The target is a DUF3293 domain-containing protein from Rhodovarius.

Target sequence: MRAWSSRPCRRWPFNKARAFRLSTYEAAGIRVRPGDRIRMRGLFLTAENPGGRRWPAGLNRRRMALLAALLPRPWLPAWSGLGGWREAMFLAPDTRRTRRLARRFGQAAVLLLGPRGARLHWLACSGPHKLASARPCCA

Starting binder sequence: MSEIERLKKELKEFQVEFGRLIKAGDLRAADRLARRMKRKVEKAARTGDPEAIQIKEYYQAQMSFVI

Structure prediction before any mutation:
Amino acid sequence: MRAWSSRPCRRWPFNKARAFRLSTYEAAGIRVRPGDRIRMRGLFLTAENPGGRRWPAGLNRRRMALLAALLPRPWLPAWSGLGGWREAMFLAPDTRRTRRLARRFGQAAVLLLGPRGARLHWLACSGPHKLASARPCCA
Amino acid sequence: MSEIERLKKELKEFQVEFGRLIKAGDLRAADRLARRMKRKVEKAARTGDPEAIQIKEYYQAQMSFVI
Repeated sequence: MRAWSSRPCRRWPFNKARAFRLSTYEAAGIRVRPGDRIRMRGLFLTAENPGGRRWPAGLNRRRMALLAALLPRPWLPAWSGLGGWREAMFLAPDTRRTRRLARRFGQAAVLLLGPRGARLHWLACSGPHKLASARPCCA
Repeated sequence: MSEIERLKKELKEFQVEFGRLIKAGDLRAADRLARRMKRKVEKAARTGDPEAIQIKEYYQAQMSFVI
């Protein structure tokens, strides 16, 4: 199965994909946007609001605590923001385990800091059947 | 202002300027700034203060993401 893609899965709302592209991602005072070229390596990811839907704060806190316990070390607390909105995140090493955890926690995308700069990597759709049975994501 | 409060303030100031330099590609200036901050956190951590040790560890974690 292809785990990650350069394009958002069609199940994700187009407004959500645009929000990820316009967001600022920050860890340790360093602010990054998709497209920035920066001499850093790692992944920004979160456990909050899986599926791009707002979840209760207590449940989000528990999910973030679980992800923090499972992530490869070292990692940093991080956040993302757009227009006054903020979401808690981590900056973690780009490893196979980190990418699997992002998938397990239902994240639409991660921000990869790599040799080509800061790029969004989207969780790929599972198989063609999933596209046929998926609920409209754009509502 | 306590020594730990001063160190936290210096770290915040470092993080802002370091980020600017890294984004601008001024890697030599970024490296000089990082070496100065490294000396400060190491000195503070040698006192054994648990807060200073945590600050040093946070600094080390931050630098592990920089190439």

All structures and effects on binding described here are computed predictions, not laboratory measurements.

## Variant 1

Problem: With L to M at position 27 and I to Q at position 67, is the binder predicted to be stronger or weaker than the starting design?

Solution: Stronger, so this becomes the running best. M27 rests against target R39, as leucine does. Q67 keeps the backbone hydrogen bond to target R39 and the packing against target R39 and R41, while binder I22 gains target M40. Polar glutamine may suit these arginines better than isoleucine, though either mutation could be responsible.

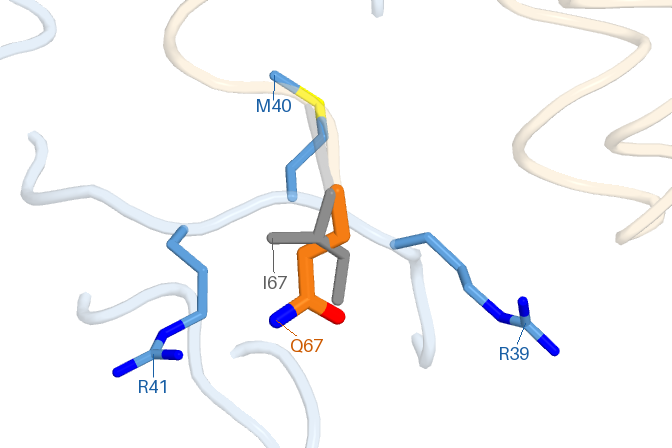
I to Q at position 67, with the old side chain gray, the new one orange, and target R39, M40 and R41 blue. Here and below, any dashes link polar atoms that lie close in one sampled model; the text goes by what most predictions agree on, which may be fewer bonds.

## Variant 2

Problem: Can you tell whether Q to L at position 15 and V to I at position 66 weaken predicted binding?

Solution: They strengthen it, and both carry forward. Position 15 still meets target A28, now with a nonpolar side chain. Where V66 only grazes target R39 and M40, the larger I66 settles against that methionine. Binder Q67 also reaches it, and binder Q62 gains a hydrogen bond to the backbone of target A28. Better hydrophobic packing plausibly helps.

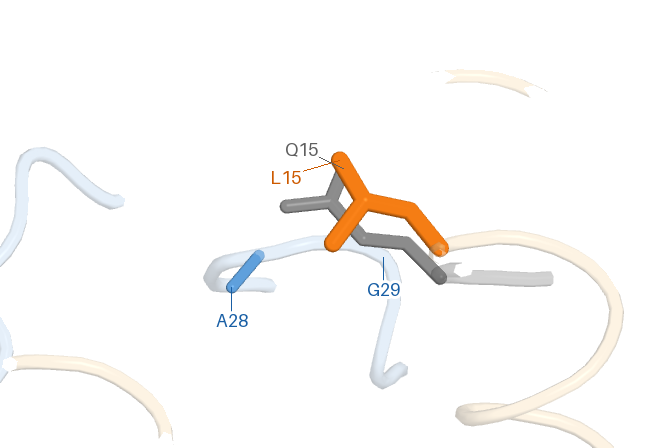
Q to L at position 15, beside target A28 and G29.

## Variant 3

Problem: Judge K to R at position 23, D to R at position 31 and Q to L at position 60: does predicted binding drop?

Solution: No, it holds about steady, and the running best stays. Binder K23 makes a hydrogen bond to the backbone of target R31 and a salt bridge with target D36, whereas R23 merely brushes target R31. Binder positions 31 and 60 have no stable target contact before or after. The contacts do not explain why the lost bonds cost so little.

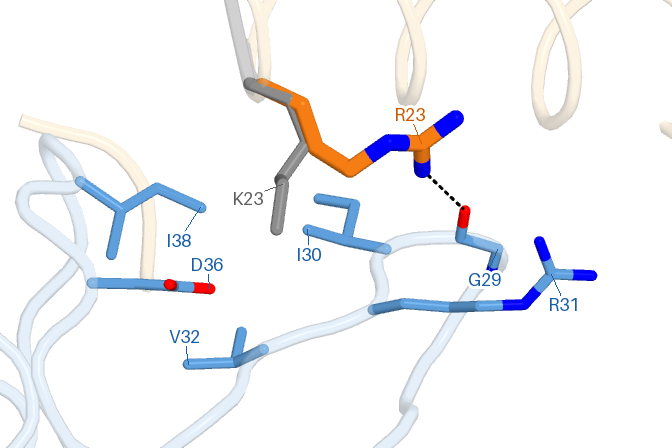
K to R at position 23, near target R31, D36 and I38.

## Variant 4

Problem: Do L to M at position 15 and K to R at position 23 give a stronger or weaker predicted binder than the running best?

Solution: A weaker one. M15 still touches target A28, and this time R23 keeps both of lysine's polar bonds, but binder Q67 loses target M40. Flexible methionine may fit less snugly than leucine, although its effect is not isolated.

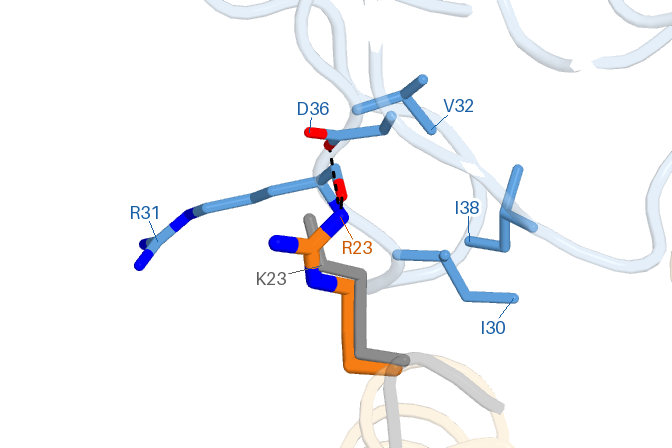
K to R at position 23, with target I30, R31 and D36.

## Variant 5

Problem: Would you expect F to N at position 18 and F to L at position 65 to weaken binding?

Solution: Yes, predicted binding is far weaker, and the binder cannot be placed reliably. In the running best, F18 covers target I30, while F65 nestles among target W75, L76, L91, A92 and P93 and shares a backbone hydrogen bond with target R41. Removing both rings probably sacrifices considerable hydrophobic packing.

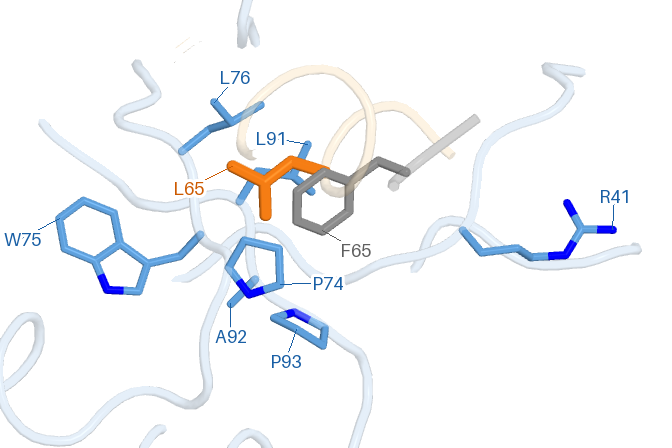
F to L at position 65, superimposed on the earlier pose among target W75, L76, L91 and P93.

## Variant 6

Problem: Consider K to V at position 23 with F to L at position 65: does modelled binding drop?

Solution: Yes, steeply, again leaving the pose uncertain. Valine cannot make lysine's salt bridge to target D36, and leucine may underfill the phenylalanine's pocket. Two large losses now share L65, which casts suspicion on it without isolating it.

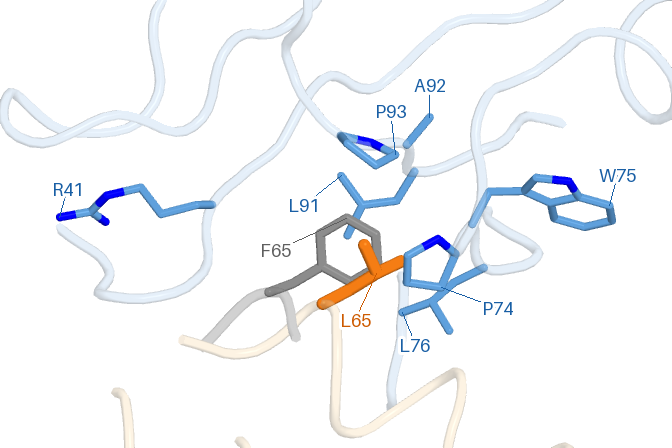
F to L at position 65, with target R41, W75, L76 and L91.

## Variant 7

Problem: Which describes the prediction for I to Y at position 22 and Q to V at position 62: stronger binding, or weaker?

Solution: Much weaker. I22 lies against target I30, I38 and M40, whereas Y22 leans on target R39 and hydrogen-bonds to its backbone. V62 touches target A28 and L76 but lacks glutamine's hydrogen bond. Binder F18, Y58 and A61 each lose a contact, suggesting that the disturbance spreads across the interface.

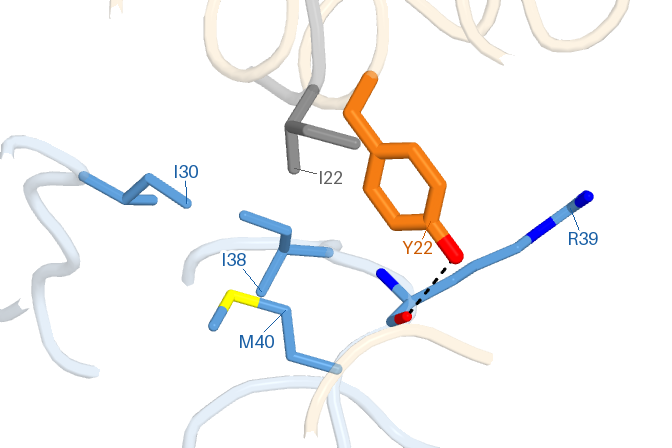
I to Y at position 22, beside target I30, I38, R39 and M40.

## Variant 8

Problem: Might K to R at position 23, M to R at position 27 and I to V at position 66 make a weaker binder?

Solution: Yes, it is predicted to be weaker. R23 preserves lysine's bonds, but R27 replaces packing against target R39 with a positive charge close to that arginine. V66 only skims target M40. Both repulsion and reduced packing could contribute.

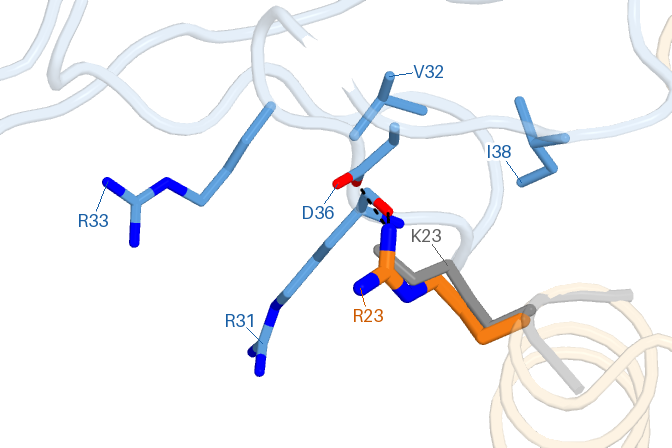
K to R at position 23, near target R31, R33 and D36.

## Variant 9

Problem: Weigh L to F at position 15, F to P at position 18 and Y to W at position 58: does predicted binding fall?

Solution: Yes, sharply, and the binder sits differently. Position 15 moves from target A28 to I30 and M40, position 18 from target I30 to R39, and position 58 from target A28 and L76 to M40, L76 and L91. Proline may distort the first helix, while the larger rings may force repacking.

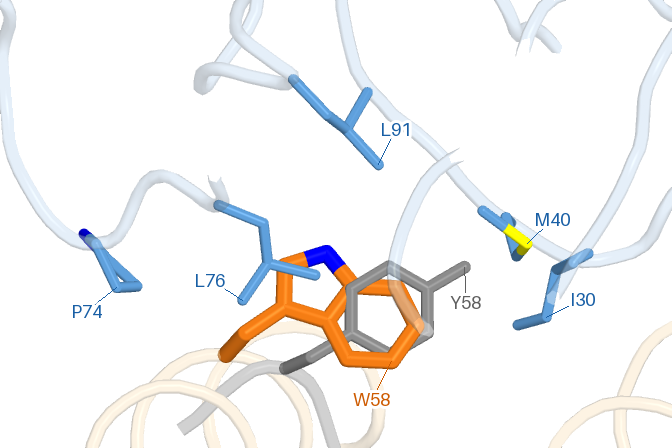
Y to W at position 58, with the old binder superimposed on the new pose near target M40, L76 and L91.

## Variant 10

Problem: Is the modelled binder stronger or weaker with A to F at position 61 and I to Y at position 66?

Solution: Far weaker, with no trustworthy placement. A61 fits against target P74 and L76, and binder I66 against target M40. The aromatic replacements may be too bulky for these spaces.

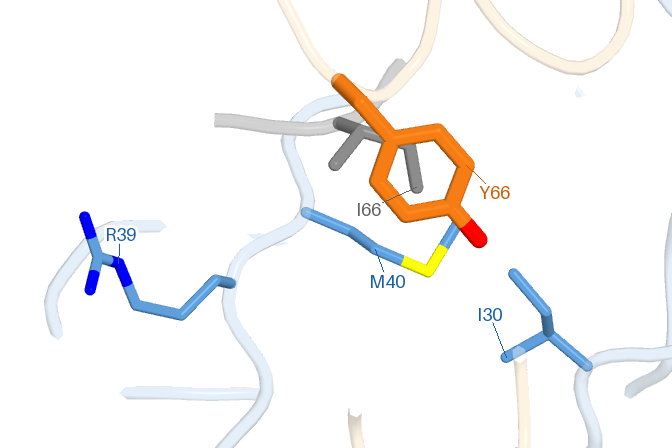
I to Y at position 66, overlaid on the earlier pose beside target I30, R39 and M40.

## Variant 11

Problem: Can you say whether F to H at position 18, K to R at position 23 and Q to L at position 62 weaken predicted binding?

Solution: They strengthen it, and all three enter the running best. H18 gives up target I30 and has no lasting contact. R23 retains lysine's bonds and adds packing against target R31. L62 loses the hydrogen bond to target A28 but spans target A28 and L76. The added packing may outweigh the losses, though no single mutation can be credited.

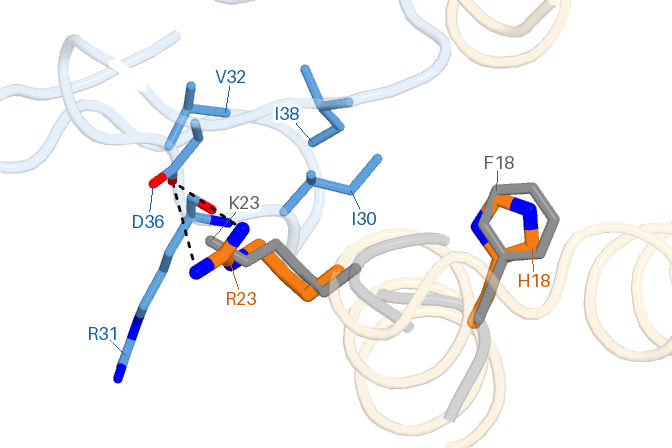
K to R at position 23 and F to H at position 18, with target I30, R31 and D36.

## Variant 12

Problem: Judge L to E at position 15, G to N at position 19 and Q to W at position 67: does computed binding drop?

Solution: Yes, greatly, despite new contacts. N19 presses on target I30, which glycine hardly reaches, and W67 adds target P115 and hydrogen bonds with target R39 and M40. However, E15 puts a charge against nonpolar target A28, and binder I22 loses target I30 and M40. Those costs may dominate.

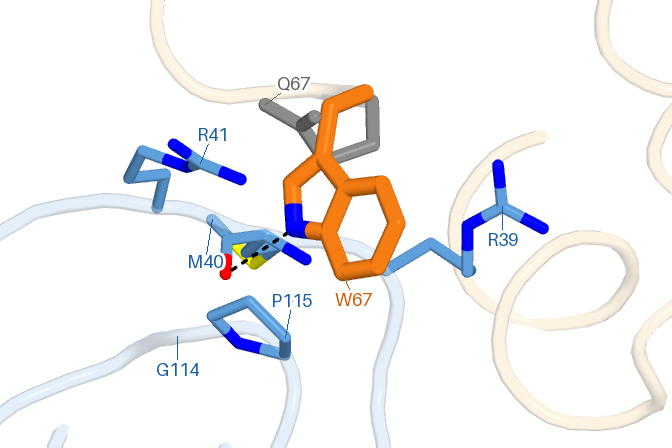
Q to W at position 67, beside target R39, M40, R41 and P115.

## Variant 13

Problem: Do G to L at position 19, A to M at position 61 and F to Q at position 65 give stronger or weaker predicted binding?

Solution: Much weaker, and no dependable pose emerges. Polar glutamine seems poorly suited to the hydrophobic pocket that binder F65 fills. Enlarging positions 19 and 61 could also crowd target I30 and P74, respectively.

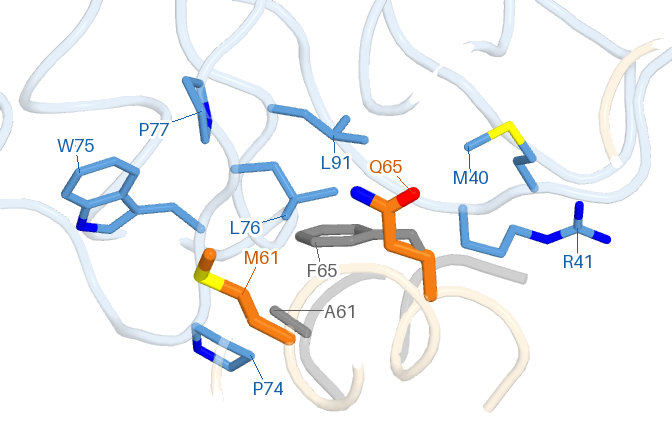
F to Q at position 65 and A to M at position 61, overlaid on the earlier pose near target P74, W75, L76 and L91.

## Variant 14

Problem: Would Y to G at position 58 and Q to Y at position 67 weaken the modelled binding?

Solution: Yes, it weakens. Y58 covers target A28, L76 and P77, while glycine scarcely reaches target L76. Y67 keeps glutamine's contacts and adds a hydrogen bond to target R39, but binder I22 and I66 both lose target M40. Lost packing probably outweighs the extra bond.

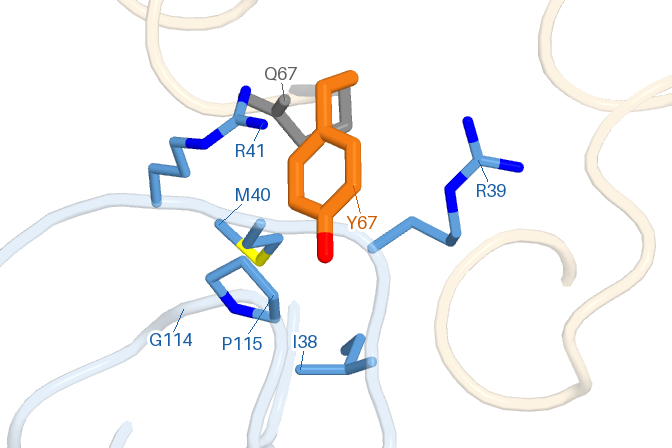
Q to Y at position 67, near target R39, M40 and R41.

## Variant 15

Problem: Assess Y to W at position 58 and I to T at position 66: does predicted binding decline?

Solution: Yes, by a wide margin. W58 keeps target A28 and L76 but loses target P77, and T66 meets target M40 with a smaller, more polar side chain. Binder Q67 loses its backbone hydrogen bond and packing with target R39, suggesting a loosened tail.

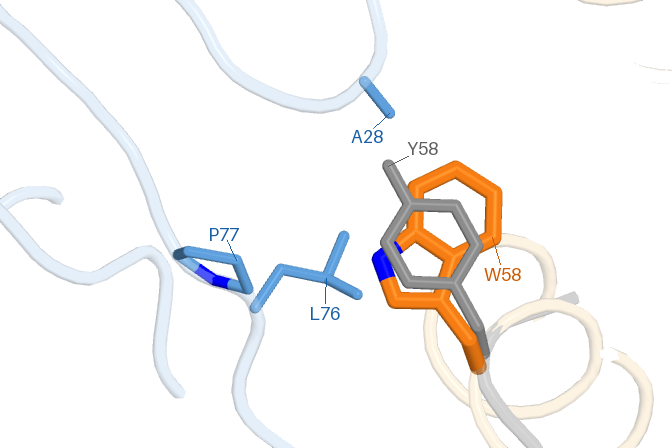
Y to W at position 58, beside target A28, L76 and P77.

## Variant 16

Problem: With L to E at position 62 and S to D at position 64, is predicted binding stronger or weaker?

Solution: Far weaker, with the binder's placement unresolved. Glutamate introduces a charge where leucine meets target A28 and L76, and burying it would likely be costly. Binder S64 only grazes target P74, but aspartate there could also unsettle the helix.

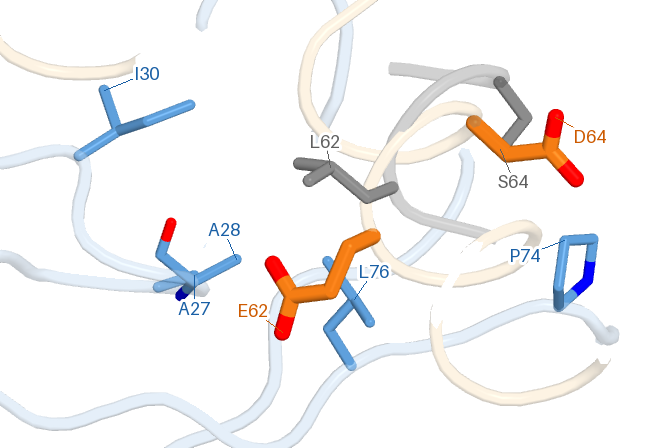
L to E at position 62 and S to D at position 64, superimposed on the earlier pose near target A28, P74 and L76.

## What the target wants

Variant 11 is the best overall, retaining the mutations of variants 1 and 2. It is predicted to bind far better than the start, with a confidently modelled interface.

Final sequence: MSEIERLKKELKEFLVEHGRLIRAGDMRAADRLARRMKRKVEKAARTGDPEAIQIKEYYQALMSFIQ

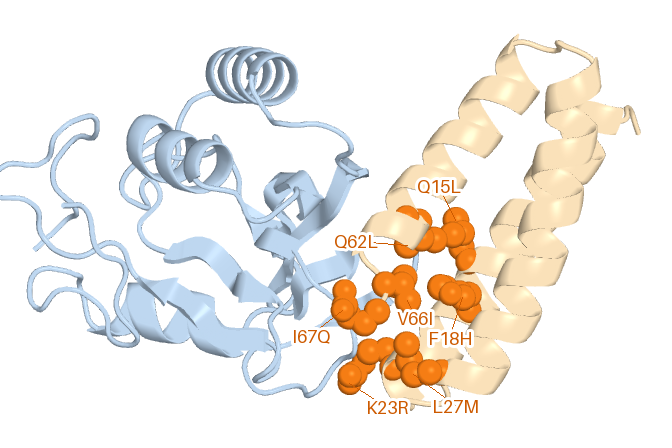
The final complex, with the target pale blue, the binder pale orange and side chains that differ from the start as orange spheres.

Because the mutations come in groups, preferences at single positions remain inferences. The predictions favor a largely hydrophobic binder face: F65 in the pocket around target W75 and L91, I22 against target I30, I38 and M40, and L15, Y58, a small A61 and L62 across the surface around target A28 and L76. In the tail, they favor I66 on target M40, with the backbones of binder F65 and Q67 bonded to target R41 and R39. A long, positive side chain at position 23 suits target D36, and neutral M27 suits target R39.

The predictions disfavor variants that replace F65 or Y58, shrink I66, enlarge positions 19, 22, 61, 66 or 67, or put proline in the first helix. They also argue against negative charge at positions 15 and 62, and positive charge beside target R39.